# Mutating a minibinder against AdhR

The target was the HTH-type transcriptional regulator AdhR from Rhodobacterales.

Target sequence: MKIAEAAAESDLSADTIRFYEREGLVGPIARSPDGHRAFSAKDLRWLRLFERLRSTGMPLNEMRRYAELARSGDATLALRKAMLVRHQHRLEHQQSRINACRTLIEEKIVLYTQQEEQSQKEQLP

Starting binder sequence: SDEELERLFELQDAAARAYQDFQWWEGTPREARARRALERALRRLAEGLGDDAEGTIERFFEGDEYQQVDIIADLLAEILSR

Backbone model:
């Protein structure tokens, strides 16, 4: 699979994928005989994971550390799990803030609806 | 006042984006630049709201990542209360 297909499959730009390889988050990516990157299924699983982690607020240095630990194999499973549990808590906090915002917006909509109804009553003959 | 509200939302969006950049670069050589951009965005937003800008910035960077998210969300809630 070439880089354009990998970008489509992972929801990343090709430039971001190249950056991820340079930073050691994925790869090294194999090259085809014509010199282009050839992405494996394993490479795509890593790209998808890192897209999700980045888009939900995991810092680059944490992602680098996670990738480094993964390359060390099963001896680091507990450390990698702890990093993901920490990210899970980050996600739970984000969701709580989104829910609070939804509540404020709903209250505002109710108020505007009441104001529209009152204005219509005052304008009717 | 609709123009002022639109400006406040633009400032909040800029602060949220600057915060995402700061989170991304934290612990790297790019952190200092990302932090300064975030400080500027927070200052403009807090000033637009009539808040203590330097106090807001100080509380933000004294806090952990959860408190930082809370401050960003609270500034948005302040706009929405208008």
């Amino acid at each position: 699979m070439k880089i354009a297909e990998a970008a489509a499959e992972s929801d990343l730009s090709a430039d971001t994928i190249r950056f991820y390889e340079r930073e050691g988050l994925v790869g090294p990516i194999a090259r085809s005989p014509d010199g282009h990157r050839a992405f494996s299924a394993k490479d795509l699983r890593w790209l998808r994971l890192f897209e999700r982690l980045r888009s939900t607020g995991m810092p680059l240095n944490e992602m680098r550390r996670y990738a480094e630990l993964a390359r060390s194999g099963d001896a680091t499973l507990a450390l990698r799990k702890a990093m993901l549990v920490r990210h899970q808590h980050r996600l739970e906090h984000q969701q709580s803030r989104i829910n609070a915002c939804r509540t404020l917006i709903e209250e505002k909509i109710v108020l505007y609806t009441q104001q529209e109804e009152q204005s219509q009553k005052e304008q009717l003959p | 006042s609709d123009e002022e509200l639109e400006r406040l939302f633009e400032l909040q969006d800029a602060a949220a984006r600057a915060y995402q950049d700061f989170q991304w670069w934290e612990g790297t050589p790019r952190e200092a630049r990302a932090r300064r951009a975030l400080e500027r965005a927070l200052r403009r937003l807090a000033e637009g709201l009539g808040d203590d800008a330097e106090g807001t910035i100080e509380r933000f960077f004294e806090g952990d990542e959860y408190q930082q998210v809370d401050i960003i969300a609270d500034l948005l809630a302040e706009i929405l209360s208008r």

Every structure and binding outcome here was computed rather than measured.

## W24E

Predicted binding fell sharply after W24E. In the starting design, which served as the first baseline, W24 on helix 1 lay against target R54, P59, L60 and M63 and shared a backbone hydrogen bond with L60. The variant could not be placed reliably on the target. Glutamate probably suited this largely nonpolar patch poorly, being charged and much smaller than tryptophan.

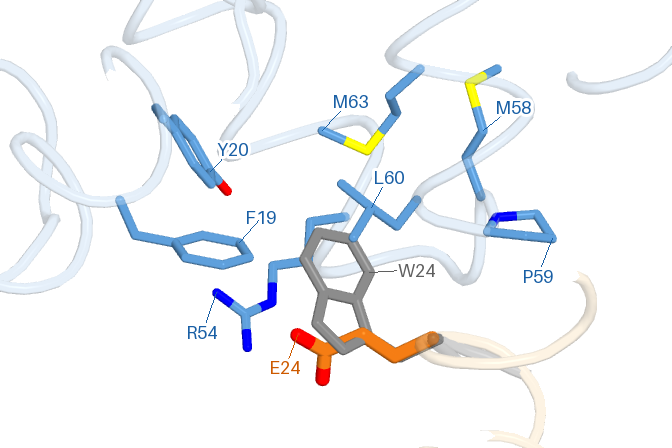
W24E laid onto the earlier design's pose near target R54, P59, L60 and M63, with the old side chain gray, the new one orange and target residues blue. Here and below, any dashes link polar atoms that lie close in one sampled model; only those that persist from model to model count as bonds in the text.

## F60L

Modelled binding strength for the F60L variant was about level with the baseline. Binder position 60, on helix 3, made no consistent contact with the target as either residue. Binder L80 picked up target I105 elsewhere, to no evident benefit, and the mutation was not kept.

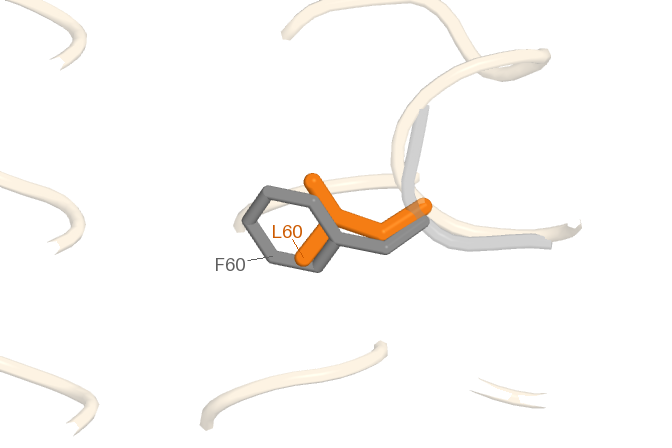
F60L, with no target residue near enough to be drawn.

## V69H and D70L

Introducing V69H and D70L greatly decreased predicted affinity. On helix 4, V69 had rested against target H93, while D70 hydrogen-bonded to H93 and formed a salt bridge with R97. No dependable complex emerged for the variant. Leucine could make neither polar interaction, a plausible cause, though the histidine may also have contributed.

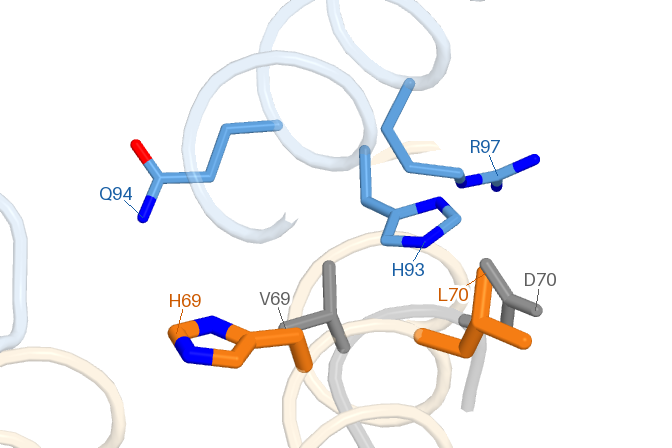
V69H and D70L beside target H93, Q94 and R97.

## E26L, D70Y and D74R

Binding was predicted to be much weaker after E26L, D70Y and D74R, and the binder's placement became uncertain. Loop residue E26 had only grazed target N61, but D70 and D74 had both paired with target R97. Removing these acids and putting an arginine nearby may have turned attraction into repulsion, although no mutation was tested alone.

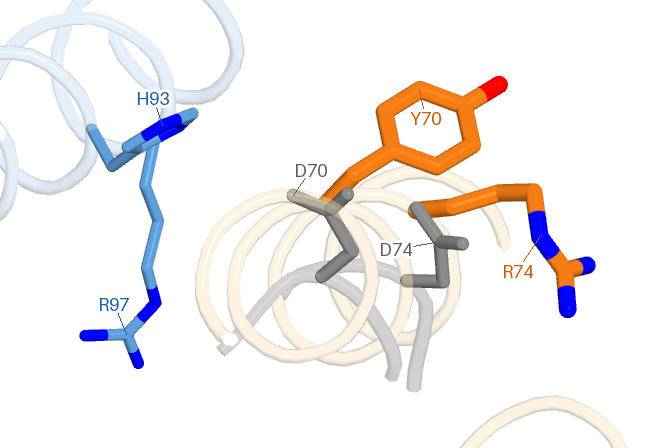
D70Y and D74R near target H93 and R97.

## Y66H

The Y66H variant was expected to bind far more weakly than the baseline. Y66, on helix 4, had leaned against target H89 and H93, with a backbone hydrogen bond to H93. With histidine there, the model found no convincing arrangement. This single mutation suggested that the size or character of the tyrosine side chain mattered, and that a smaller, more polar ring was insufficient.

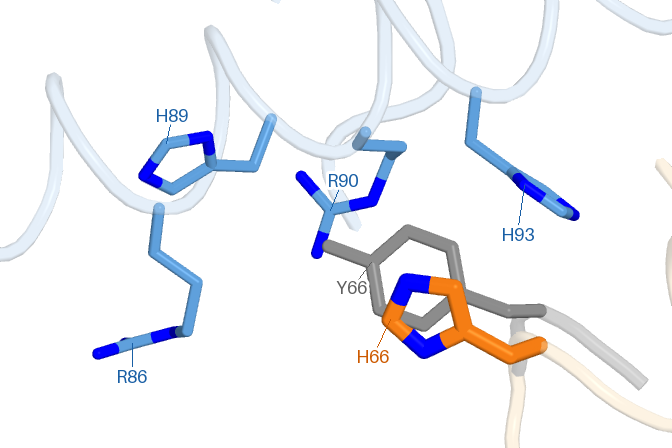
Y66H among target R86, H89, R90 and H93.

## W24F

Introducing W24F increased the binder's predicted affinity. Phenylalanine preserved the contacts with target R54 and L60, including the backbone hydrogen bond, and traded P59 and M63 for F19. Elsewhere, binder E65 gained a salt bridge to target R86, and Y66 lost touch with H89. Together with W24E, this suggested that the site favored a nonpolar ring, with the more compact one fitting better. W24F entered the baseline.

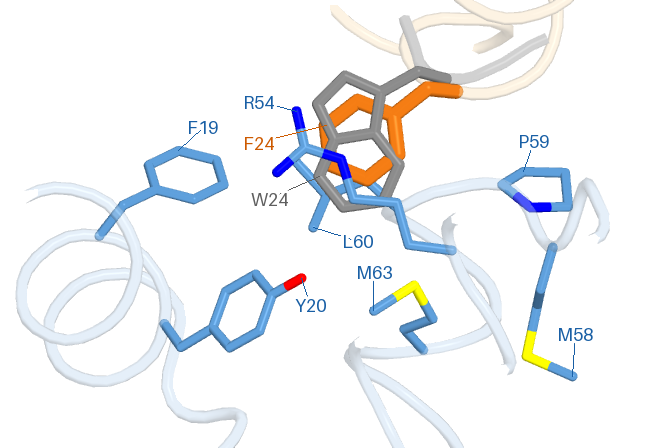
W24F beside target F19, R54, P59, L60 and M63.

## E65K and Y66K

Computed binding dropped steeply after E65K and Y66K. E65, on helix 4, had formed salt bridges with target R86 and R90, whereas K65 only brushed P59 and R90. K66 retained the tyrosine's contact and backbone hydrogen bond with target H93. Placing positive charges near the target's arginines was probably unfavorable, but losing the tyrosine ring could also have mattered.

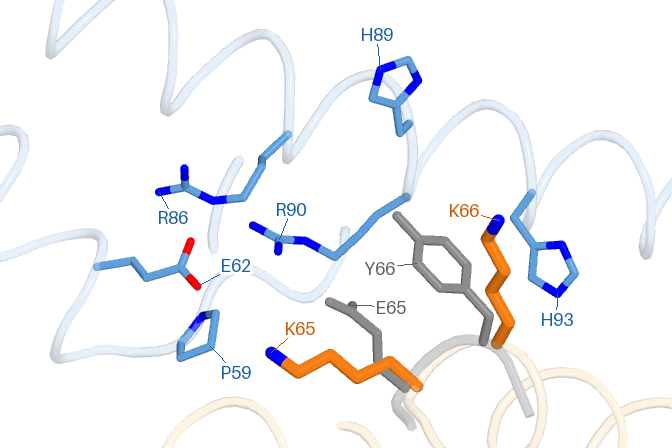
E65K and Y66K near target P59, R86, R90 and H93.

## F24N, G27L and D74S

Predicted binding strength for the F24N, G27L and D74S variant was far below the baseline, with no trustworthy binding geometry. Asparagine removed the ring that had met target F19, R54 and L60. Leucine replaced a loop glycine whose backbone hydrogen-bonded to target N61, and serine could not sustain the salt bridge to R97. Any of these changes could have been responsible.

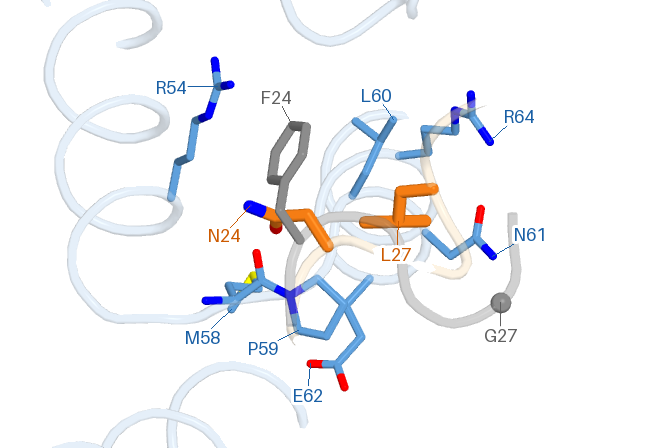
F24N and G27L laid onto the earlier design's pose, near target R54, P59, L60 and N61.

## E65H

Introducing E65H left predicted affinity essentially unchanged. Histidine gave up the salt bridges to target R86 and R90 but settled against R90, while binder Y66 gained contact with R90 and V69 with Q94. The salt bridges therefore seemed dispensable, at least when other contacts replaced them. The baseline retained E65.

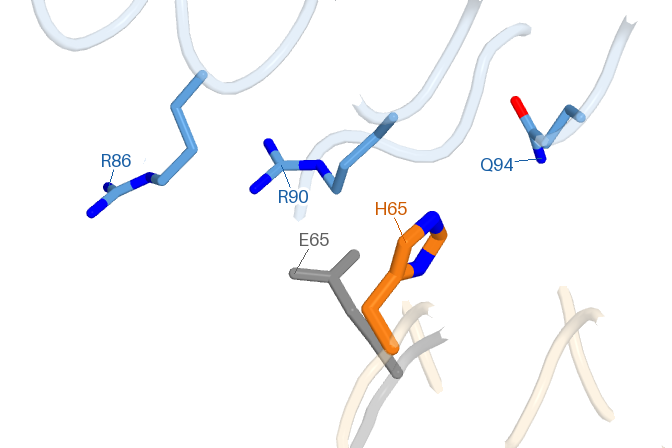
E65H near target R86, R90 and Q94.

## E26S and V69Q

Modelled binding stayed about the same after E26S and V69Q. Serine skimmed target N61 just as glutamate had. V69 had touched target H93 and R97 in the baseline, and glutamine held only H93; binder E65 also lost its bridge to R86. Position 69 evidently could accept a polar side chain, but neither mutation was adopted.

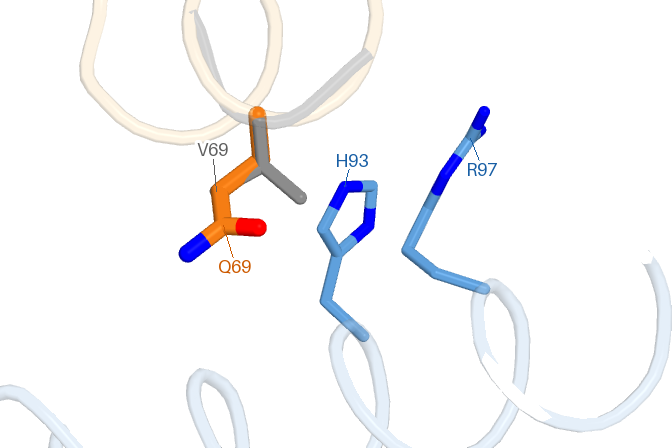
V69Q beside target H93 and R97.

## L76V

The L76V variant was predicted to bind about as well as the baseline. On helix 4, leucine had sat against target C101, which the shorter valine scarcely reached, while binder F24 gained contact with target M63. Close contact from position 76 appeared to be optional. The baseline kept its leucine.

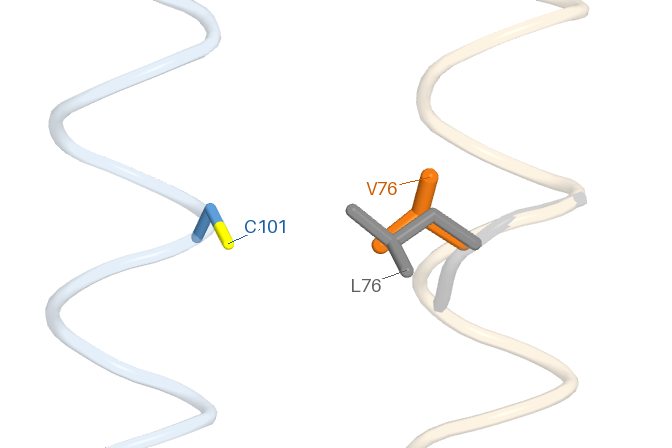
L76V next to target C101.

## E26D, E65D and A77L

Introducing E26D, E65D and A77L lowered predicted affinity dramatically and left the complex poorly defined. E26 had been marginal to target N61, as had A77 on helix 4 to L104, while E65 had bridged to R86 and R90. A shorter acid might have fallen short of the arginines, but E65H had already shown that those bridges could be replaced. The contacts offered no clear explanation.

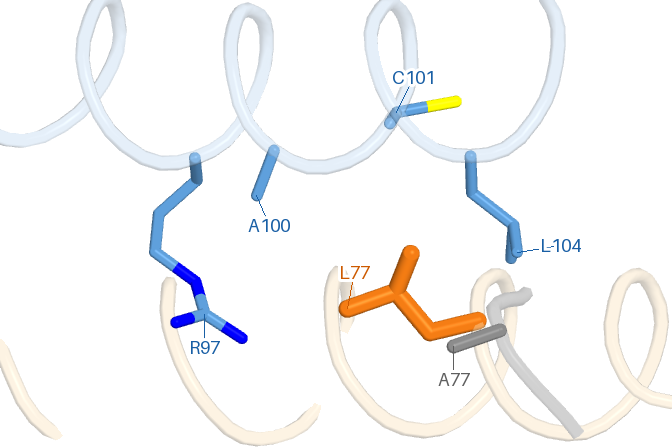
A77L near target R97, A100, C101 and L104.

## Q23M and A73G

Predicted binding hardly changed after Q23M and A73G. On helix 1, methionine remained as peripheral to target G57 and P59 as glutamine had been. On helix 4, glycine gave up most of alanine's contact with target R97, while binder D70 gained a backbone hydrogen bond to that residue. The alanine methyl group seemed to contribute little, and neither mutation was carried forward.

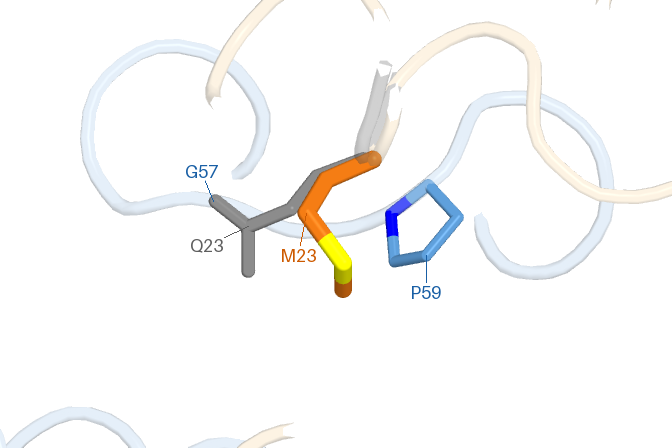
Q23M beside target G57 and P59.

## Y66P and D74G

Computed binding strength for the Y66P and D74G variant was far lower than for the baseline, and no reliable pose was found. The mutations removed the ring against target H93 and an acid paired with R97. Proline and glycine also tend to destabilize helices, so helix 4 itself may have suffered.

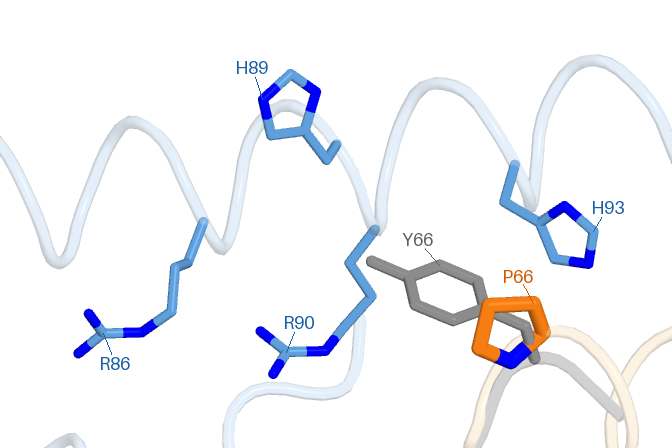
Y66P near target R86, H89, R90 and H93.

## E26K, L76I and R82D

Introducing E26K, L76I and R82D left expected affinity about where it was. K26 stayed at the fringe of target N61, and I76 loosened the contact with C101. At the binder's C-terminus, aspartate turned a glancing approach to target K108 into a salt bridge. Binder Q23 also gained contact with target P59, while E65 lost R86. The gains and losses may have cancelled or simply been minor, and the baseline was unchanged.

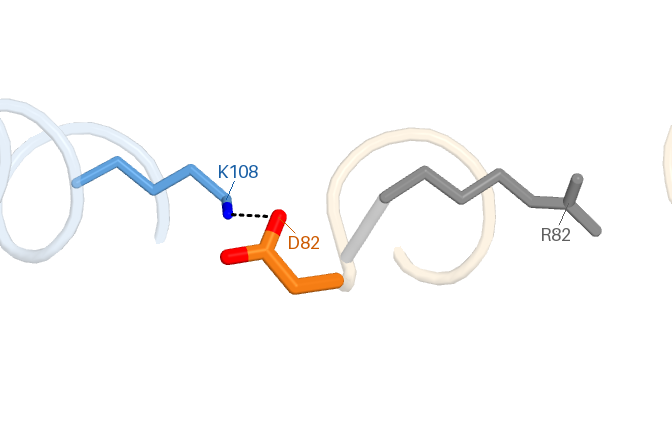
R82D beside target K108.

## A73F and A77M

Predicted binding rose sharply after A73F and A77M. A73 had contacted only target R97, and A77 had hardly reached L104. F73 now spread across R97, I98 and C101, while M77 covered A100, C101 and L104; binder L80 gained C101 as well. The larger side chains probably buried nonpolar surface that the alanines had left uncovered. Their separate contributions were unknown, and both joined the baseline.

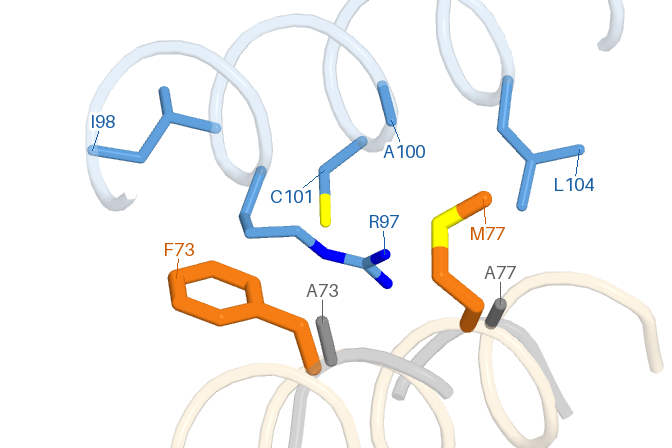
A73F and A77M against target R97, I98, A100, C101 and L104.

## T28L and L80I

Modelled binding strength for the T28L and L80I variant was lower than for the baseline. Loop residue T28 had only skirted target N61 and R64, and leucine made firmer contact with L60 and N61. Near the end of helix 4, I80 kept target L104 and I105 but lost C101, and the backbone hydrogen bond to K108 passed to binder S81. Binder E65 also lost its bridge to target R86. Isoleucine's branching may have fitted less well, but the two mutations could not be separated, and both were discarded.

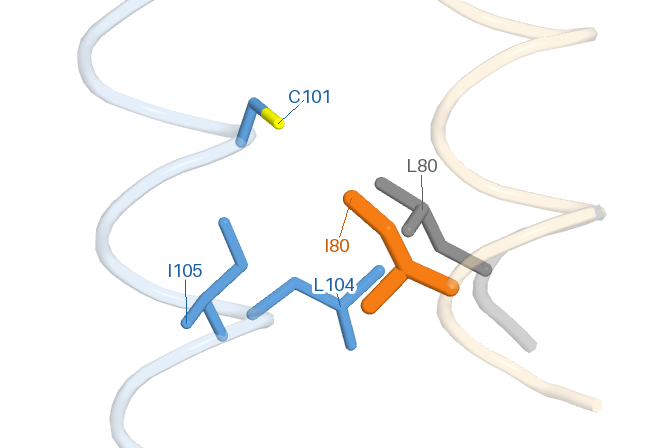
L80I near target C101, L104 and I105.

## Q20L, F22Y and T28E

Introducing Q20L, F22Y and T28E increased predicted affinity. On helix 1, L20 reached target S55 where glutamine had made no lasting contact, while position 22 stayed unengaged. E28 lay against target L60 and formed a salt bridge with R64. Binder F24 gained target M63, although G27 lost its hydrogen bond to N61 and E65 its bridge to R86. The added surface and charge pairing plausibly outweighed these losses, and all three mutations were kept.

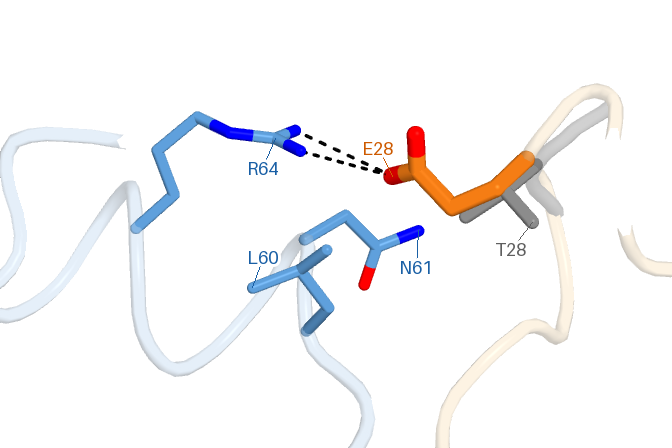
T28E beside target L60, N61 and R64.

## The final design

The best design carried Q20L, F22Y, W24F, T28E, A73F and A77M. It was predicted to bind far better than the starting design, with a confidently modelled interface.

Final binder sequence: SDEELERLFELQDAAARAYLDYQFWEGEPREARARRALERALRRLAEGLGDDAEGTIERFFEGDEYQQVDIIFDLLMEILSR

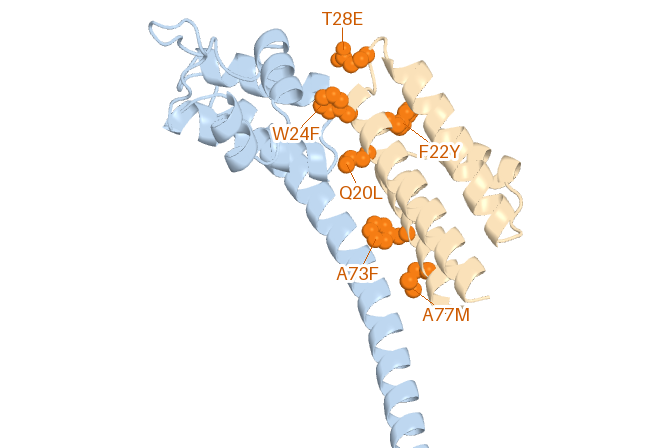
The whole final complex, with the target pale blue, the binder pale orange and side chains that differ from the start as orange spheres.

## What the predictions favor against AdhR

The predictions favored nonpolar coverage of two target patches. Around target F19, R54, L60 and M63, binder position 24 did best with phenylalanine, alongside the untested W25. Along target I98, A100, C101 and L104, the largest gain came from F73 and M77 together, with L80 adjoining them. The combination of L20 near target S55 and E28 near R64, introduced with Y22, extended the first patch.

Helix 4 also appeared to need tyrosine at position 66 against target H93, and probably the acids D70 and D74 facing R97. Every variant that replaced one of these fared much worse, though only Y66 was changed alone. Binder positions 23, 26, 60, 69, 76 and 82 accepted at least some substitutions, and position 65 accepted histidine, without predicted gain.

The predictions argued against an acidic or small polar residue at position 24, positive charges opposite target R86, R90 and R97, and proline within helix 4. A new salt bridge or contact did not guarantee improvement: the favored designs kept an aromatic ring at position 24 and the acids around R97 while covering more of the neighboring nonpolar surface.